Engineer: The target is a carrier domain-containing protein from Gammaproteobacteria, possibly just one domain of it. The site is a mostly helical surface with an acidic loop, and the binder is a nanobody.

Target sequence: MCFKAGNDELDTVKNLMLMALRAAIAQALDVEMDELEPEQRLVEDLAMDADKRAELVELIADTFDGLTLDLDALETIGQIYEAVVLEEFRDLEAQAAATGELAA

Starting nanobody: EVQLVESGGGLVQPGGSLRLSCTTSTSTIDFILYGWYRQAPGKQRELVASISESGITRYADSMKGRFTISRDNARNTVFLEMNNLTTEDTAVYYCNAADLDRTFQLNYYWGQGTQVTVSS

The two are predicted to dock like this:
């Protein structure tokens, strides 16, 4: 039983954003969503080339309100998630954390 | 069971410095993100700084370059160096970590907090 209004809503938003990210990666790299694993390397394992890279950058920007990642600095699927979570989820994480001890 | 243990809090004079540490109880989980949050009495918990597994950092605008987050992967420890402290920095500071599982779900873990008091 939870006293915090909107916790289920915040979890739903995060899940939808993560699902949208997974779908964007799968689409750009021409891979099935359920075949993606966090440790897969974009170039060596998933054969990302310049065209796929550009498509992925565009899809991420479309999904996350103009977020532009430097994919040359990232090696793996998990690192894309790190970058997106760091940029887009920090305010959601603060709101989802109990506003202190009252919610616990 | 994952436990995060904060240390390094205490009493410090204005203008002073403090370094907080957060150590996890396990080396078997690769956390993609660590964060430091703080909560002053009667206020909402707020982000102070975060650092990704690859070392990318973010800071709340209000920290104005006085705080530095860093990570020692070999010791499963994350640090927050706080400089030029003022009484407005008085709060309980919480460590947070997140992992990404193989189904791409985020799992969050919180420490119990360490008190920082800035007082003359």
């Amino acid at each position: 039983m939870c006293f915090k209004a909107g916790n289920d809503e915040l979890d739903t938003v995060k899940n939808l954003m993560l699902m949208a990210l997974r779908a964007a990666i799968a689409q750009a790299l021409d891979v099935e969503m359920d075949e993606l694993e966090p440790e897969q390397r974009l170039v060596e394992d998933l054969a990302m080339d310049a065209d796929k890279r550009a498509e992925l950058v565009e899809l991420i920007a479309d999904t996350f309100d103009g977020l532009t990642l430097d994919l040359d600095a990232l090696e793996t699927i998990g690192q894309i998630y790190e970058a997106v979570v760091l940029e887009e989820f920090r305010d959601l994480e603060a709101q989802a954390a109990a506003t202190g001890e009252l919610a616990a | 069971e994952v436990q995060l243990v904060e240390s390094g809090g205490g009493l410090v004079q204005p203008g002073g410095s403090l370094r907080l540490s957060c150590t996890t109880s396990t080396s078997t989980i690769d956390f993609i993100l660590y964060g430091w949050y703080r909560q002053a009495p009667g206020k909402q918990r707020e982000l102070v700084a975060s650092i990704s597994e690859s070392g990318i950092t973010r800071y709340a605008d209000s920290m104005k370059g006085r705080f530095t987050i860093s990570r020692d992967n070999a010791r499963n420890t994350v640090f927050l160096e706080m400089n030029n402290l003022t009484t407005e920095d008085t709060a309980v500071y919480y460590c947070n970590a997140a992992d990404l599982d193989r189904t791409f779900q985020l799992n969050y873990y919180w420490g119990q907090g360490t008190q920082v008091t800035v007082s003359s």

Numbering runs sequentially along each chain, with no antibody scheme. How do the two meet?

Analyst: The binder's CDR1 and CDR2 lie against the target helix bearing Glu82 and Leu86, while CDR3 reaches the loop around Glu37. Every structure and change in binding here is computed, and none is measured.

Engineer: How does R58L+Y59S+D101S+F104D change binding?

Analyst: It is predicted to erode binding severely, and no reliable pose emerges. In the reference, our best design so far, the binder's Phe104 nestles among the target's Arg22, Leu36, Glu37, Pro38, Ile77 and Tyr81, and its Arg58 pairs with Glu87. Tyr59 and Asp101 only graze the target. Putting a charge in that largely nonpolar pocket and removing the salt bridge are plausible causes, but the four swaps cannot be separated.

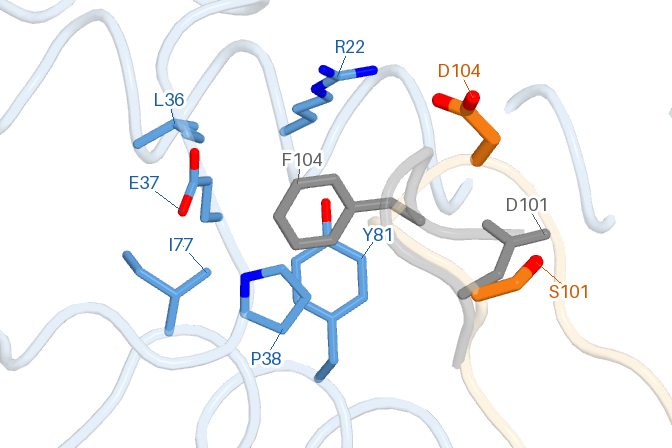
F104D and D101S laid onto the earlier pose near target Arg22, Pro38 and Tyr81, with old side chains gray, new ones orange and target residues blue. These views use one predicted model apiece and draw its polar contacts as dashes; the text goes by what most predictions agree on, which may be fewer bonds.

Engineer: Would moving to E53Y+Q105F improve on the reference?

Analyst: Yes, a predicted improvement, and this becomes the reference. In CDR2, Glu53 sits near the target's like-charged Glu82, whereas Tyr53 makes a backbone hydrogen bond to it. In CDR3, Phe105 packs against the target's Asn15, which Gln105 only brushes. Less repulsion and more packing may both help, though the pose also shifts.

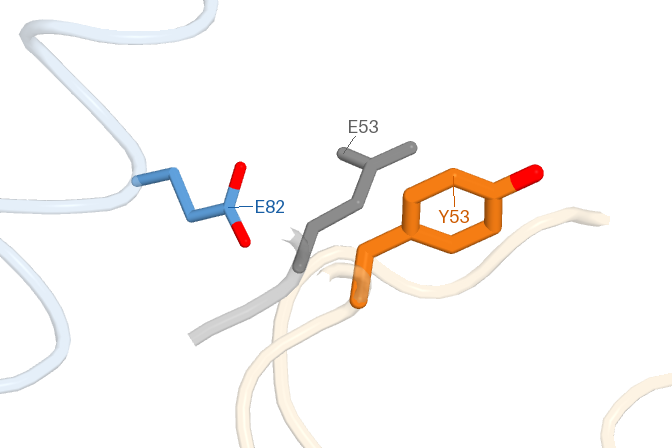
E53Y beside the target's Glu82.

Engineer: How does R102S compare with the reference?

Analyst: Its predicted affinity falls short. The binder's Arg102, in CDR3, forms salt bridges with Glu37 and Glu39 on the target's loop. Serine is short and neutral and merely skims Pro38, so the lost charge pairing probably explains the drop.

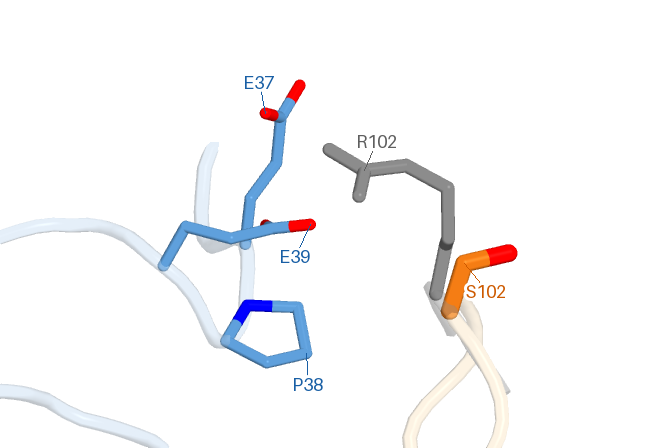
R102S with the target's Glu37, Pro38 and Glu39.

Engineer: Does I56V compromise binding?

Analyst: No, it about matches the reference in the prediction. Either side chain at this CDR2 position rests on the target's Leu86, so isoleucine's extra carbon seems to add little. Ile56 stays.

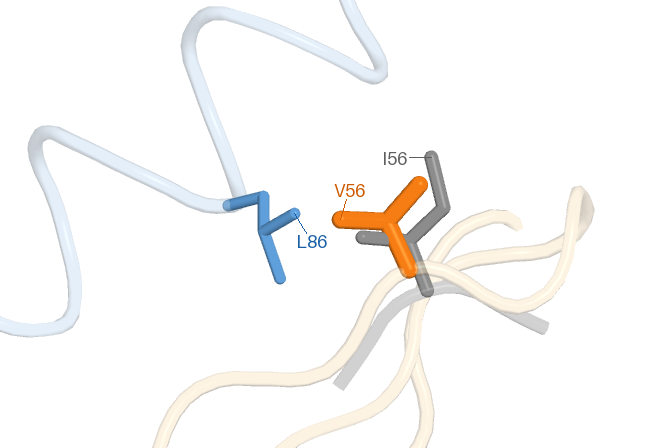
I56V next to the target's Leu86.

Engineer: Is S50R+S54D+F104G+Y108W a gain or a loss?

Analyst: A large predicted loss, with no dependable pose. Glycine removes the binder's pocket-filling Phe104 ring, and aspartate puts a negative charge where Ser54 hydrogen-bonds to the target's Glu82. Bulkier residues also replace Ser50, at the edge of the target's Leu86, and Tyr108, which now lies against its Asp11 and Lys14. Any of these could contribute.

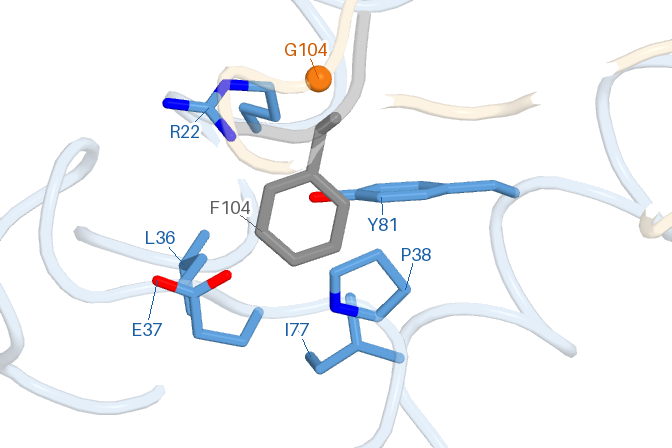
F104G among the target's Arg22, Leu36, Pro38, Ile77 and Tyr81.

Engineer: Does I32L+L33I+T103S+Y108E lose affinity?

Analyst: No, predicted affinity is preserved, and the reference stands. In CDR1, Leu32 trades the target's Tyr81 for Val85 while keeping Glu82, and Ile33 still covers Val85 and Leu86. Ser103 retains the backbone hydrogen bond to the target's Arg22. Glu108 gains a salt bridge with Lys14 but lies near the acidic Asp11 and Glu93. Two hydrogen bonds disappear elsewhere, so gains and losses may cancel.

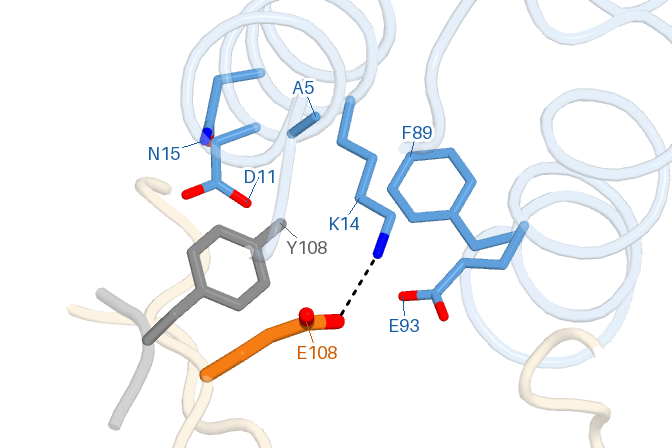
Y108E near the target's Asp11, Lys14 and Glu93.

Engineer: What does F105Y do to binding?

Analyst: It leaves modelled binding about as it is. Both rings lie against the target's Asn15, and the added hydroxyl brings no evident benefit. Phe105 stays.

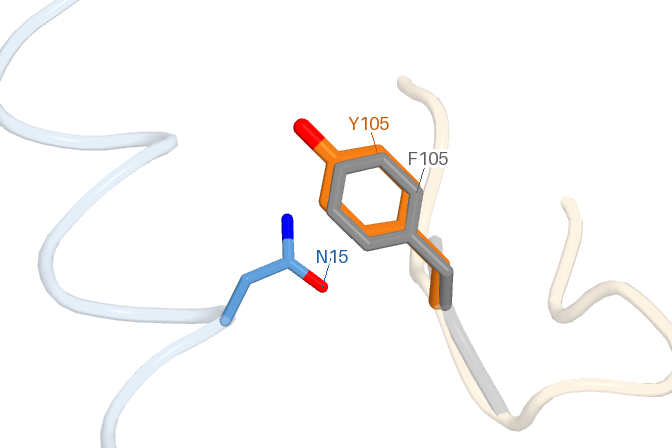
F105Y beside the target's Asn15.

Engineer: Would R102Y be an improvement?

Analyst: No, a predicted setback. Like serine, tyrosine gives up the salt bridges to the target's Glu37 and Glu39 and only brushes Pro38. With a small and a large neutral residue both doing worse, charge seems to matter more than size on this reference.

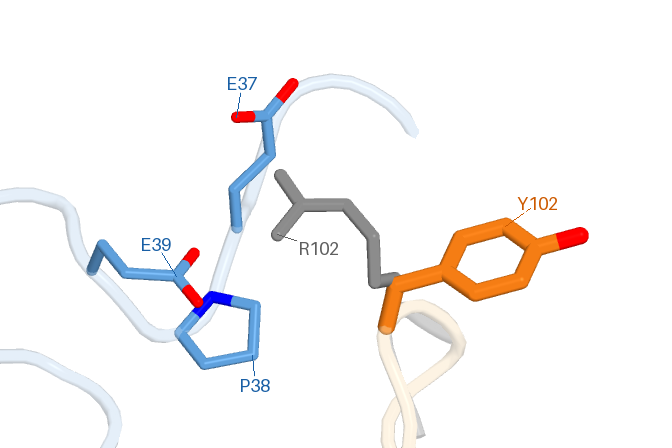
R102Y with the target's Glu37, Pro38 and Glu39.

Engineer: Where does Y109K stand against the reference?

Analyst: It falls short in the prediction. Neither residue at this CDR3 position touches the target consistently, so direct contacts do not explain it. Elsewhere, the binder's Ile32 leaves Tyr81 and its Arg102 loses Glu37, which suggests an indirect effect on how the loops sit.

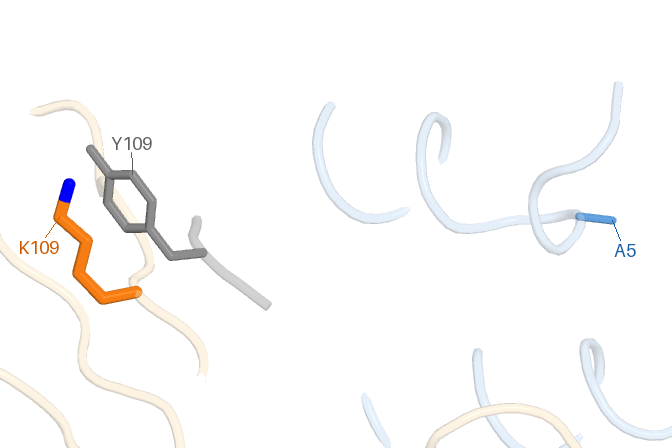
Y109K shown with the target's Ala5.

Engineer: Does Y108D weaken binding?

Analyst: No, it is a computed improvement and becomes the reference. The binder's Tyr108 packs against the target's Asp11 and Lys14, whereas aspartate forms a salt bridge with Lys14, and the binder's Leu106 also settles against that lysine. This apparently outweighs the nearby negative charges of Asp11 and Glu93 and a few contacts lost elsewhere. Glutamate makes the same bridge in an earlier design with no net gain, but three other swaps accompany it, so the two acids cannot be ranked.

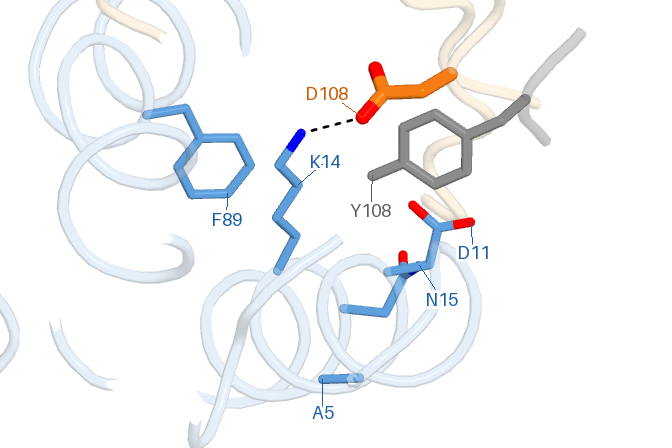
Y108D near the target's Asp11, Lys14 and Asn15.

Engineer: Is I32L+Y34M+I56L+T57I a gain or a loss?

Analyst: A predicted gain, and all four swaps carry forward. Leu32 adds the target's Val85 to its contacts with Tyr81 and Glu82, and Leu56 moves from Leu86 to Glu82 and Ala83. Ile57 just reaches Leu86, while Met34, like Tyr34, has no lasting contact. The binder's Arg58 exchanges its Glu87 salt bridge for one with Asp91 and hydrogen-bonds to the backbone of Leu86 and Glu87, while Tyr53 loses its backbone bond. The fit along the helix may be better, but no single swap can take the credit.

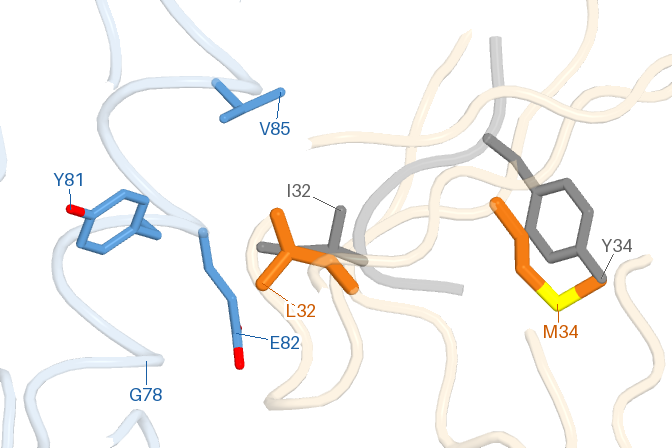
I32L and Y34M with the target's Tyr81, Glu82 and Val85.

Engineer: Does L33I+R102S cost affinity?

Analyst: No, modelled affinity holds, and the reference is unchanged. Ile33 keeps the packing on the target's Val85 and Leu86. Ser102 forfeits both salt bridges, yet the earlier penalty does not appear. A new contact between the binder's Phe105 and the target's Met19 might compensate, but the contacts do not settle it. The value of Arg102 seems to depend on the surrounding design.

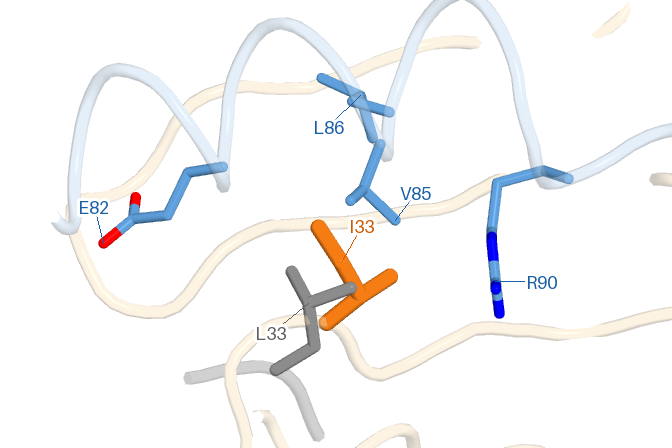
L33I near the target's Val85 and Leu86.

Engineer: How does R58F+T103S affect binding?

Analyst: It erodes predicted binding sharply. Phe58 still rests on the target's Leu86, but a plain ring cannot supply arginine's hydrogen bonds or its bridge to Asp91. Ser103 loses the backbone bond to Arg22, and the binder's Phe105 and Leu106 lose contacts with Asn15 and Leu18. Since T103S also appears in an earlier design that holds level, the loss of Arg58 is the likelier cause.

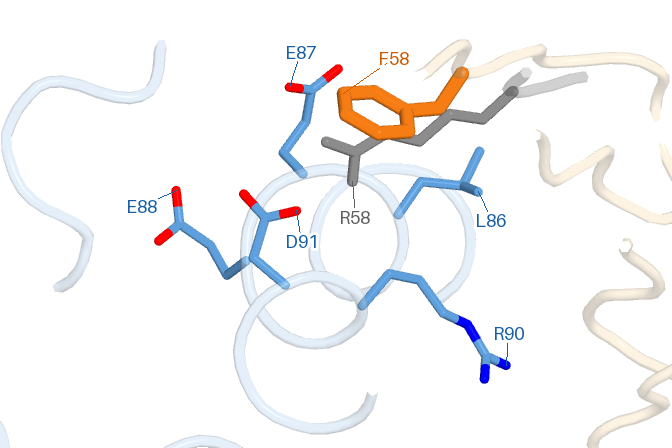
R58F with the target's Leu86, Glu87 and Asp91.

Engineer: Would switching to Y53D+F105Q improve on the reference?

Analyst: No, a large predicted setback. Asp53 returns a negative charge to the vicinity of the target's Glu82, and Gln105 loses the ring's packing on Asn15. The binder's Leu32 also slips off Tyr81 and Val85. This roughly reverses the earlier gain at these two positions, again without showing which matters more.

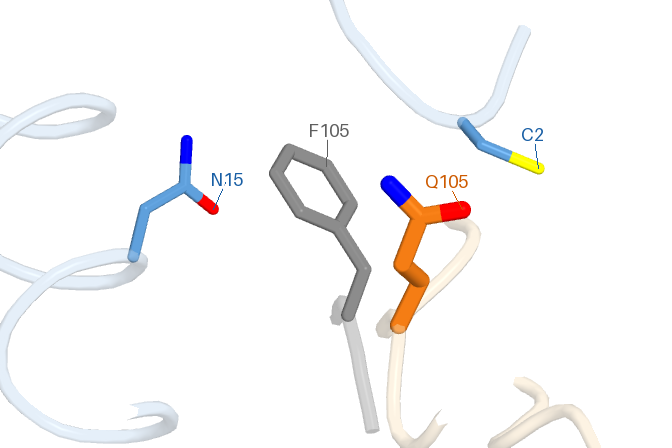
F105Q near the target's Cys2 and Asn15.

Engineer: How does Y53F compare?

Analyst: It closely matches the reference in predicted affinity, so Tyr53 stays. Both rings make only glancing contact with the target's Glu82, and the hydroxyl looks dispensable. Being uncharged may be what counts here.

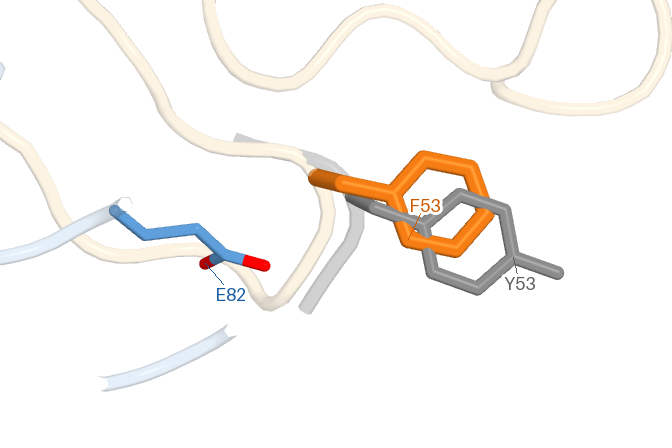
Y53F beside the target's Glu82.

Engineer: Does L32Y+R58L compromise binding?

Analyst: Yes, heavily, in the prediction. The larger Tyr32 keeps the target's Glu82 and reaches Gly78, but gives up Tyr81 and Val85. Leu58 packs against Leu86 and Arg90 without any of arginine's polar bonds. Either swap could hurt, although every design lacking Arg58 fares far worse.

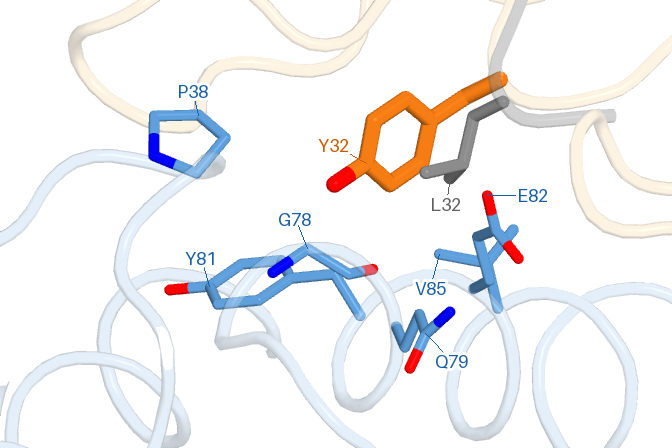
L32Y among the target's Gly78, Tyr81, Glu82 and Val85.

Engineer: Is L33S+S52D+F104H+D108H a gain or a loss?

Analyst: A large computed loss, with no trustworthy pose to inspect. Serine removes the binder's nonpolar cover for the target's Val85 and Leu86, and aspartate replaces Ser52, a hydrogen-bond partner of Glu82, with a like charge. Histidine is more polar than the Phe104 in the pocket and lacks the negative charge that pairs Asp108 with Lys14. The blame cannot be divided among them.

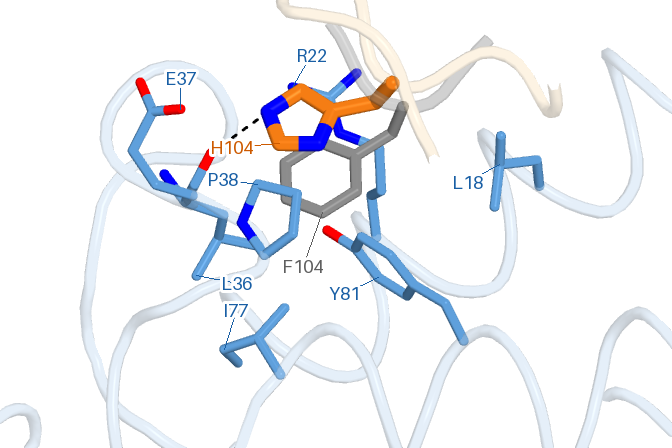
F104H among the target's Arg22, Leu36, Pro38, Ile77 and Tyr81.

Engineer: Which design is best overall?

Analyst: The one carrying I32L+Y34M+E53Y+I56L+T57I+Q105F+Y108D. It is predicted to bind far better than the starting nanobody, with a confidently modelled interface.

Its sequence: EVQLVESGGGLVQPGGSLRLSCTTSTSTIDFLLMGWYRQAPGKQRELVASISYSGLIRYADSMKGRFTISRDNARNTVFLEMNNLTTEDTAVYYCNAADLDRTFFLNDYWGQGTQVTVSS

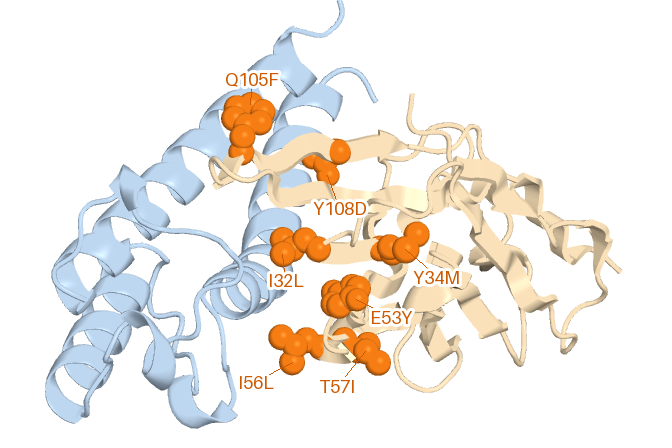
The final complex, with the target pale blue, the binder pale orange and side chains that differ from the start as orange spheres.

Engineer: What does this target want from a binder?

Analyst: The predictions favor nonpolar packing flanked by well-placed charges. On the binder, that means Phe104 in the pocket by the target's Pro38, Ile77 and Tyr81, although it is only ever replaced alongside other residues. They also favor aliphatic side chains at 32, 33 and 56 along the helix from Tyr81 to Leu86, and an aromatic ring at 105 against Asn15. Around the target's Glu82, they favor small hydrogen-bonding serines at 52 and 54 and a neutral ring at 53.

For charge, they favor the binder's Arg58 near the target's Glu87 and Asp91, Asp108 opposite Lys14 and, depending on context, Arg102 facing Glu37 and Glu39. The changes to avoid, mostly inferred from combined swaps, are acids near Glu82, small or polar residues at 104 and hydrophobic replacements for Arg58. Lysine at 109 is also disfavored, even without a steady contact with the target.